The target was a winged helix-turn-helix domain-containing protein from Planctomycetota. Its site was a mostly helical surface with an adjoining loop, offering a mix of small hydrophobic patches, acidic side chains and exposed backbone.

Target sequence: MTTATSTDSATFEMISRIGETAGAIWATLQVDGPMSLSRLVKQIGLPRDQVMQAIGWLAREDKLAFEDNGRNRLVCLREAT

Starting nanobody (VHH): QLQLVETGGGLVKPGGSLRLSCVVSGFPLRYLKFAWVRQAPGKELEWVSTIRPVFNRIYYEDSVRGRFTISTDNAKNTLYLQMSSLKPEDTAVYYCARRKGSIPGSIDGLGPWGQGTQVTVSS

Residues are numbered sequentially along each chain, not by an antibody scheme. All structures and binding effects were computed rather than measured, so they are plausible estimates at best. Each design was compared with its parent, the best sequence up to that point.

The first design, Val54Tyr in CDR2, lowered predicted affinity. Valine had rested against the target's Glu20, whereas the tyrosine variant could not be placed reliably. The ring may have been too large for that spot.

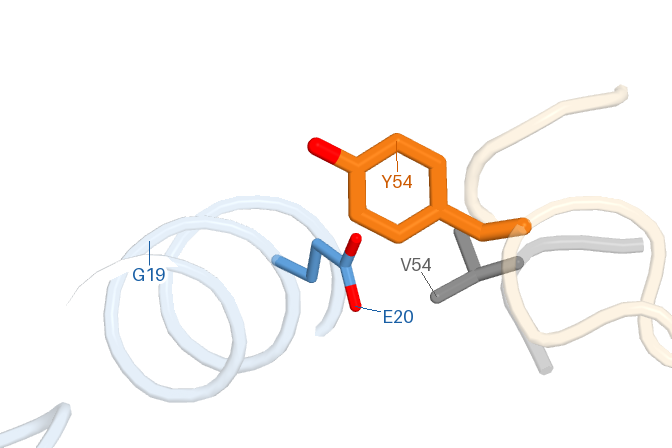
Val54Tyr beside target Gly19 and Glu20, with the old side chain in gray, the new one in orange and target residues in blue. Each close-up shows one of several predicted models, with close polar atoms joined by dashes; the text follows the consensus of the predictions, so the two can differ.

Arg98Trp with Ser102Gln, both in CDR3, came out behind in the prediction. Arg98 had packed against target Val31 and formed a salt bridge with Asp32, while Ser102 had grazed target Lys42 and Gly45. The new binding mode was uncertain. Losing the charge pair was a plausible cause, though the mutations were not separated.

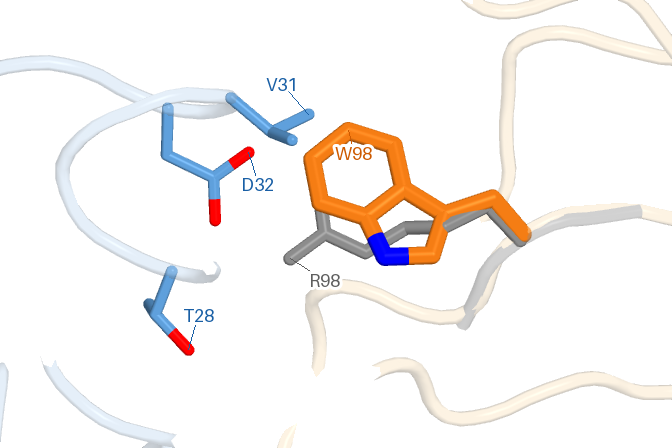
Arg98Trp overlaid on the parent's pose, with target Thr28, Val31 and Asp32.

With Leu32Ile in CDR1, predicted binding was weaker. Leucine had lain against the target's Ala27 and Val31, and no dependable pose emerged with isoleucine. Branching closer to the backbone may have suited this helical surface less well.

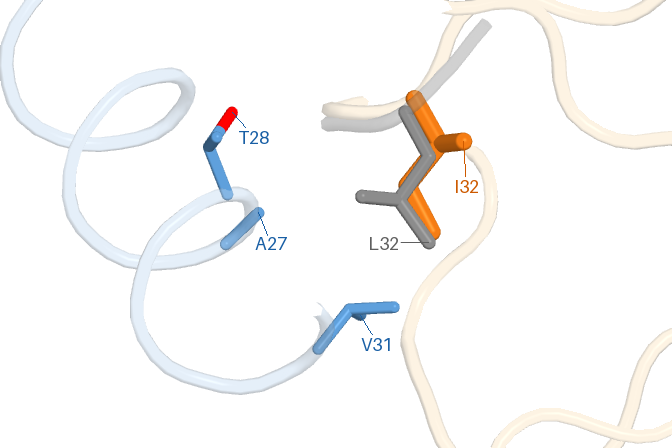
Leu32Ile near target Ala27, Thr28 and Val31.

Ser102Asn left predicted affinity about the same. Where serine had only brushed the target, asparagine hydrogen-bonded to its Lys42 backbone and packed against Gly45, and the binder's Phe55 reached target Glu20. These extra contacts brought no clear advantage, so serine stayed.

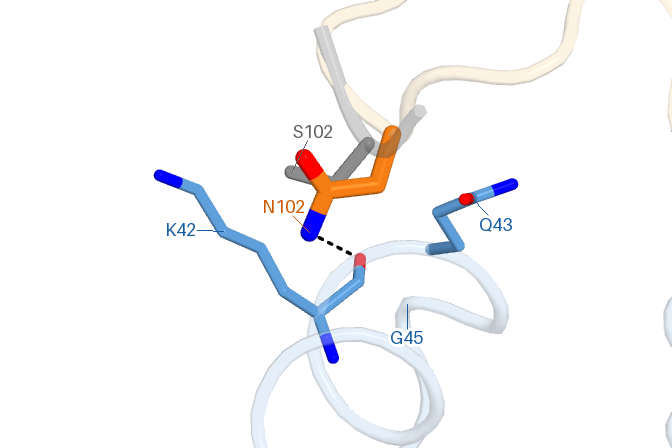
Ser102Asn with target Lys42, Gln43 and Gly45.

The design pairing Phe55His with Ser102Trp was expected to be a weaker binder. Phe55, in CDR2, had covered target Leu46, and the variant had no trustworthy placement. Either a more polar ring at 55 or added bulk at 102 could have been responsible.

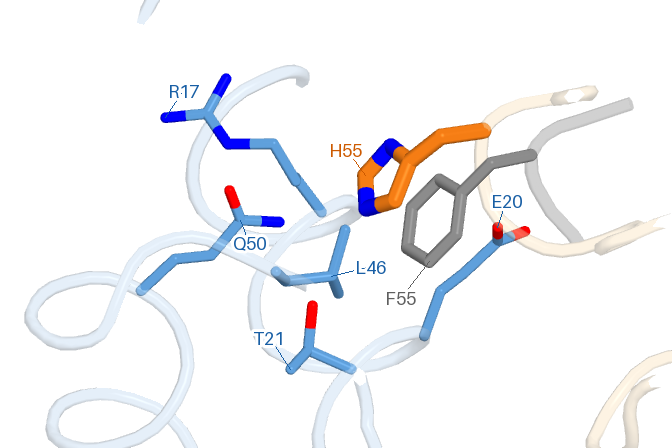
Phe55His among target Arg17, Glu20, Thr21, Leu46 and Gln50.

Gly101Asn in CDR3 raised predicted affinity, and this design became the parent. Glycine had skimmed target Lys42 and Gln43, and asparagine itself only skimmed Gln43. However, neighbouring Ser102 gained hydrogen bonds to the target backbone at Gln43 and Gly45, and Phe55 met target Glu20. Replacing a flexible glycine may have steadied the loop in a useful shape.

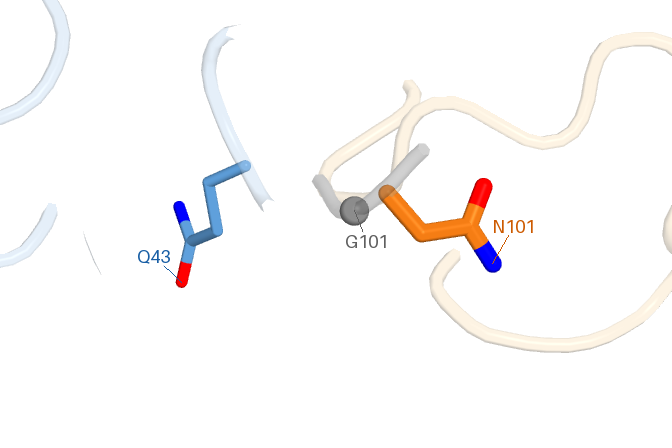
Gly101Asn next to target Gln43.

Predicted affinity fell with Lys33Pro in CDR1. Lysine had hydrogen-bonded to the backbone of target Gln43, but proline, which cannot donate such a bond, made no lasting contact. Although CDR2 picked up contacts, Ser102 lost its bonds to the target backbone and Leu32 left target Val31.

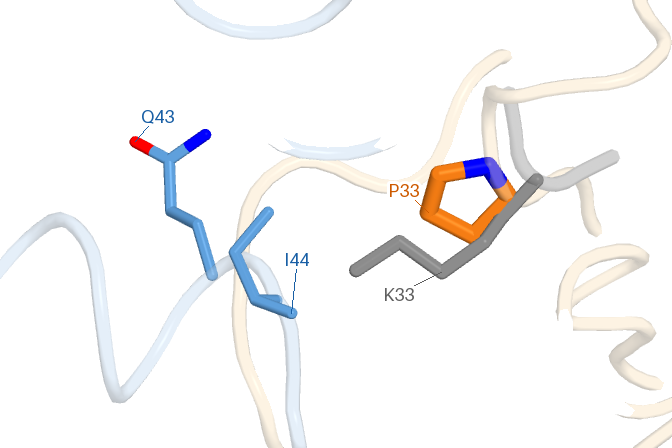
Lys33Pro with target Gln43 and Ile44.

Lys100Asn in CDR3 also gave weaker predicted binding. Lysine had made only glancing contact with target Asp32 and Gln43. Asparagine bonded through its backbone to Gln43, and Arg98 gained packing against target Val31, so the contacts did not explain the decline.

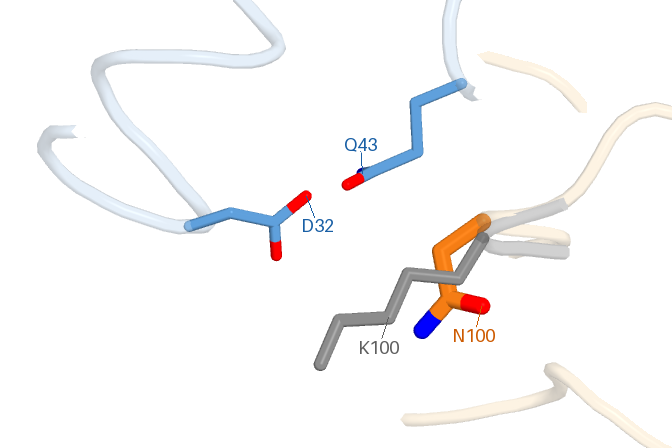
Lys100Asn near target Asp32 and Gln43.

Phe55Leu with Asn101Leu came out far behind in the prediction. In the parent, Phe55 lay against target Glu20 and Leu46, and Asn101 lightly touched target Gln43. The variant's pose was unreliable, and the lost ring, an altered CDR3 shape or both may have mattered.

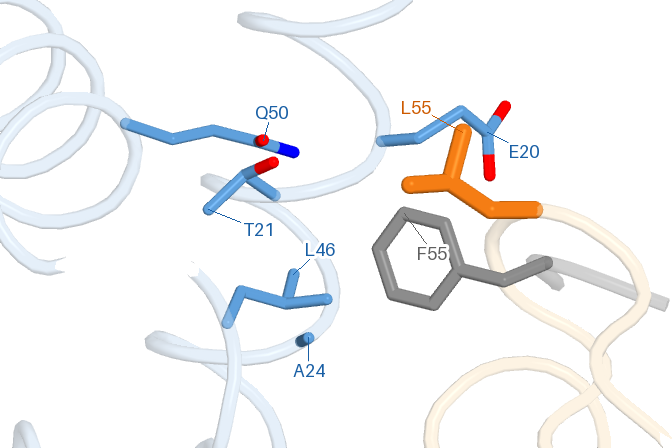
Phe55Leu among target Glu20, Thr21, Ala24, Leu46 and Gln50.

Phe27Ala in CDR1 strengthened predicted binding and was carried forward. Phenylalanine had pressed against the target's Trp26, Ala27, Gln30 and Val31, while alanine scarcely reached Val31. Framework residue Leu2 took over from Leu32 in packing against that valine. The large ring, for all its contacts, may have hindered the nanobody's seating on the helix.

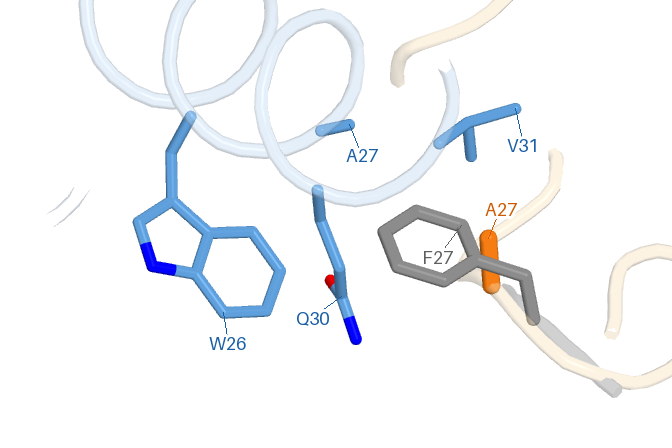
Binder mutation Phe27Ala beside target Trp26, Ala27, Gln30 and Val31.

Predicted affinity fell sharply with Arg98Lys. Lysine kept the salt bridge to target Asp32, and both it and Leu32 gained packing against target Val31, leaving the loss unexplained by the contacts. Arginine's flat guanidinium group may have paired with the carboxylate in a geometry that lysine could not match.

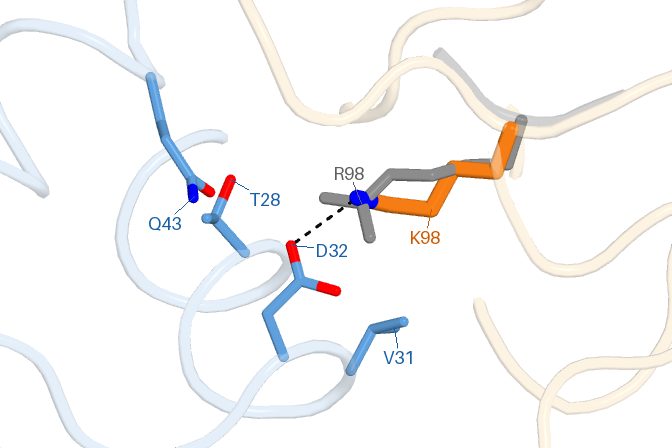
Arg98Lys with target Thr28, Val31, Asp32 and Gln43.

Arg98Leu was likewise expected to give a much weaker binder. Leucine gave up the salt bridge and hardly reached target Val31. The binder's Lys100 paired with target Asp32 instead, which suggested that a positive charge from elsewhere was no substitute for this arginine.

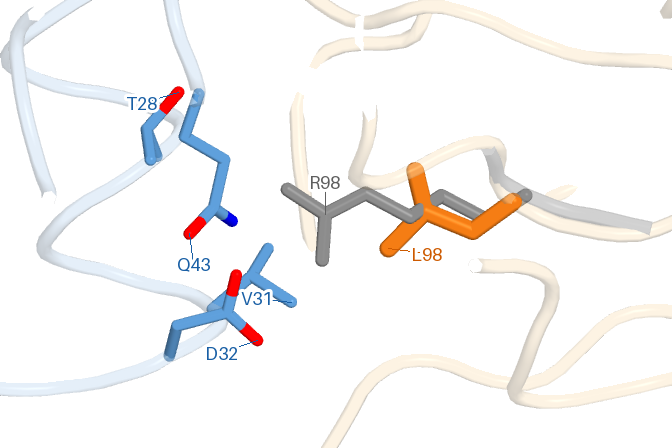
Arg98Leu with target Thr28, Val31, Asp32 and Gln43.

Val54Asp weakened predicted binding. Valine's packing against target Glu20 gave way to a close approach between negative charges. Repulsion probably outweighed a new contact between the binder's Arg52 and target Leu46.

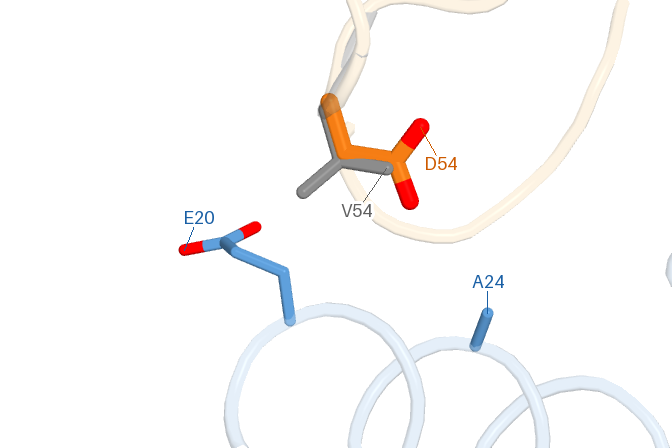
Val54Asp near target Glu20 and Ala24.

Phe55His, now on its own, came out behind in the prediction. Histidine kept contact with target Leu46 and hydrogen-bonded to the backbone of Ile44 and Gly45, but no longer packed against Glu20. The bond from binder Arg52 also shifted from target Ile44 to Gly45. Nonpolar coverage seemed more valuable here than added hydrogen bonds.

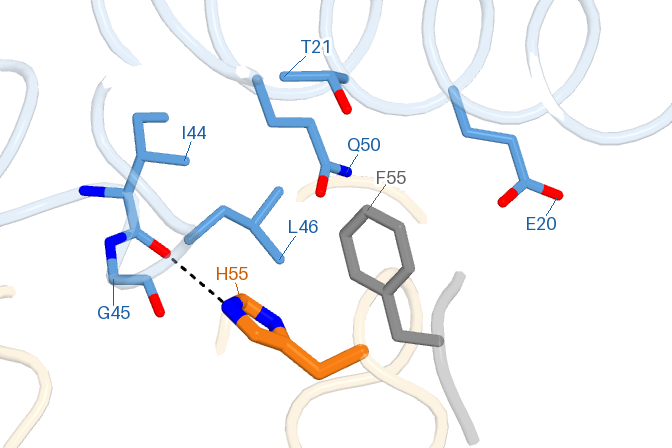
Phe55His among target Glu20, Thr21, Ile44, Gly45, Leu46 and Gln50.

With Arg52Gly and Phe55Trp together in CDR2, predicted binding was far weaker. Tryptophan retained phenylalanine's partners and added target Arg17, but glycine lost arginine's bond to the target's Ile44 backbone and offered nothing stable in return. A gap or a looser loop at 52 was a plausible cause, though the larger ring could have contributed.

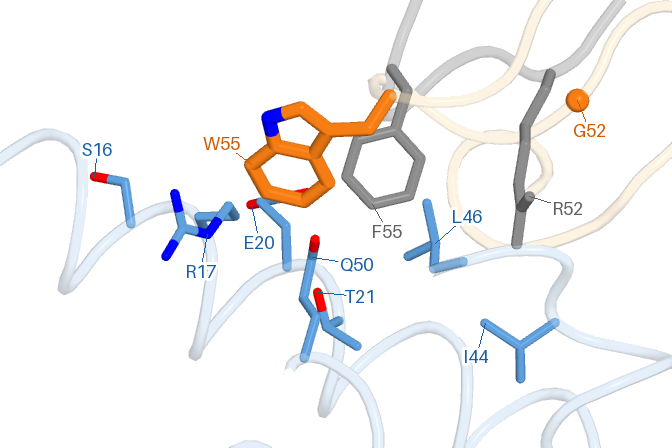
Arg52Gly and Phe55Trp with target residues including Arg17, Glu20, Ile44 and Leu46.

Lys33Pro, repeated on the parent carrying Phe27Ala, again lowered predicted affinity. Lysine's hydrogen bond to target Gln43 dwindled to a faint touch from proline, and Ser102 lost its own bond there. New contacts from the binder's Tyr31, Arg52 and Phe55 apparently did not compensate.

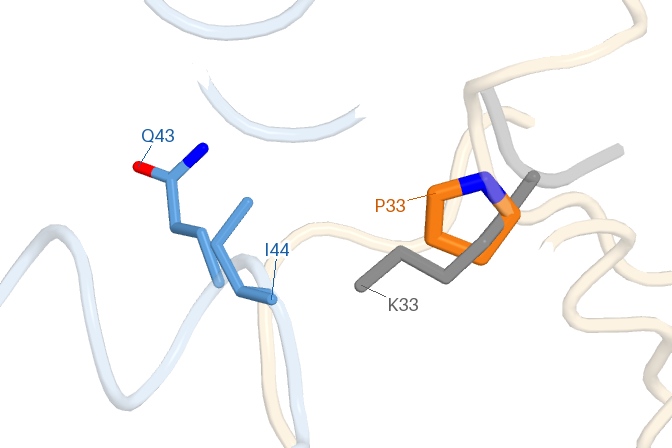
Lys33Pro beside target Gln43 and Ile44.

Pro28Leu in CDR1 with Arg52Trp in CDR2 came out ahead in the prediction, and both were kept. Proline had packed against target Trp26, whereas leucine found no consistent partner. Tryptophan traded arginine's hydrogen bond for packing against target Ala24, Ile44 and Leu46. Lys33 gained a bond to the target's Ile44 backbone and Phe55 reached target Thr21, while Ser102 let go of target Gln43. Covering the hydrophobic patch was the likelier explanation, but neither mutation was tested alone.

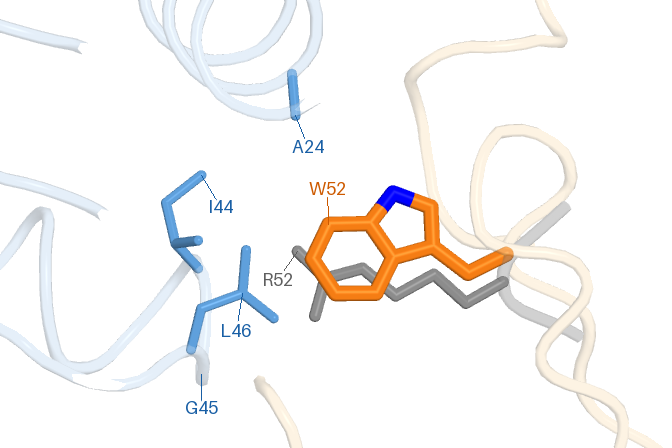
Arg52Trp with target Ala24, Ile44, Gly45 and Leu46.

Ala27Phe, restoring the binder's starting residue, made predicted affinity fall steeply. Alanine had just grazed target Gln30 and Val31, and with the ring back the complex could not be modelled with confidence. This supported the idea that bulk here obstructed the fit.

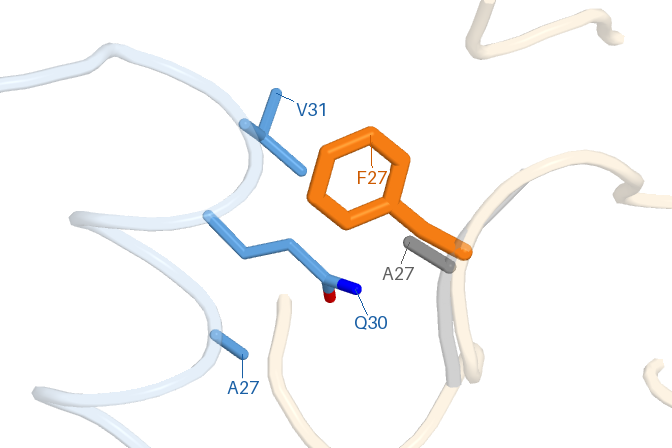
Binder mutation Ala27Phe overlaid on the parent's pose, with target Ala27, Gln30 and Val31.

The design combining Phe55Val and Arg57Trp in CDR2 was expected to bind more weakly. Valine lost phenylalanine's packing against target Glu20, Thr21 and Leu46. Tryptophan settled against that leucine, which Arg57 had only brushed, but this seemingly did not replace the ring at 55.

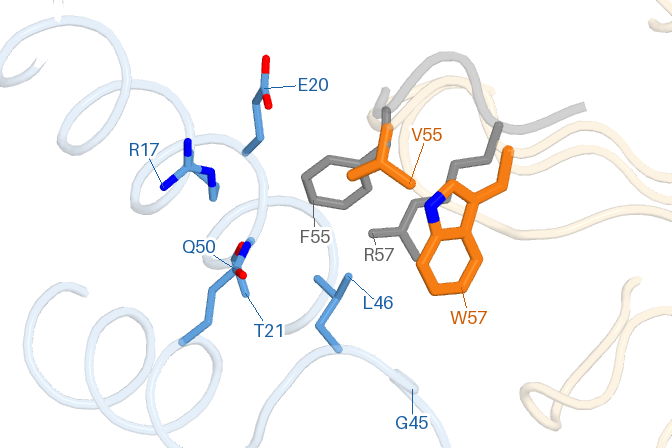
Phe55Val and Arg57Trp with target residues including Glu20, Thr21, Gly45 and Leu46.

The best design overall carried Phe27Ala, Pro28Leu, Arg52Trp and Gly101Asn. Its predicted binding was far stronger than that of the start, and its interface was modelled with confidence.

Its sequence: QLQLVETGGGLVKPGGSLRLSCVVSGALLRYLKFAWVRQAPGKELEWVSTIWPVFNRIYYEDSVRGRFTISTDNAKNTLYLQMSSLKPEDTAVYYCARRKNSIPGSIDGLGPWGQGTQVTVSS

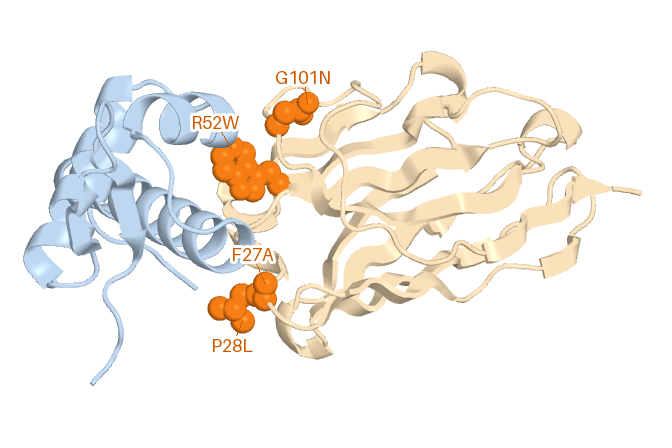
The whole final complex, with the target in pale blue, the binder in pale orange and side chains that differ from the start as orange spheres.

Against this target, the predictions favored aromatic side chains in CDR2: Trp52 over the target's Ala24, Ile44 and Leu46, and Phe55 over its Glu20, Thr21 and Leu46. They favored arginine specifically at 98, opposite target Asp32, and a compact, uncharged Val54 beside target Glu20, which also formed a salt bridge with the binder's Arg30. Lys33 and Ser102 supplied hydrogen bonds to the target backbone from Lys42 to Ile44, with asparagine preferred to glycine at binder position 101. The binder's Leu2, Tyr31 and Leu32 covered the target helix from Gly23 to Val31, while binder position 27 did better small.

The mutations to avoid, by these predictions, were phenylalanine at 27, isoleucine at 32, proline at 33, tyrosine or aspartate at 54, and asparagine at 100. Every design that replaced Phe55 or Arg98 also fell behind, even when the replacement kept the charge or added hydrogen bonds.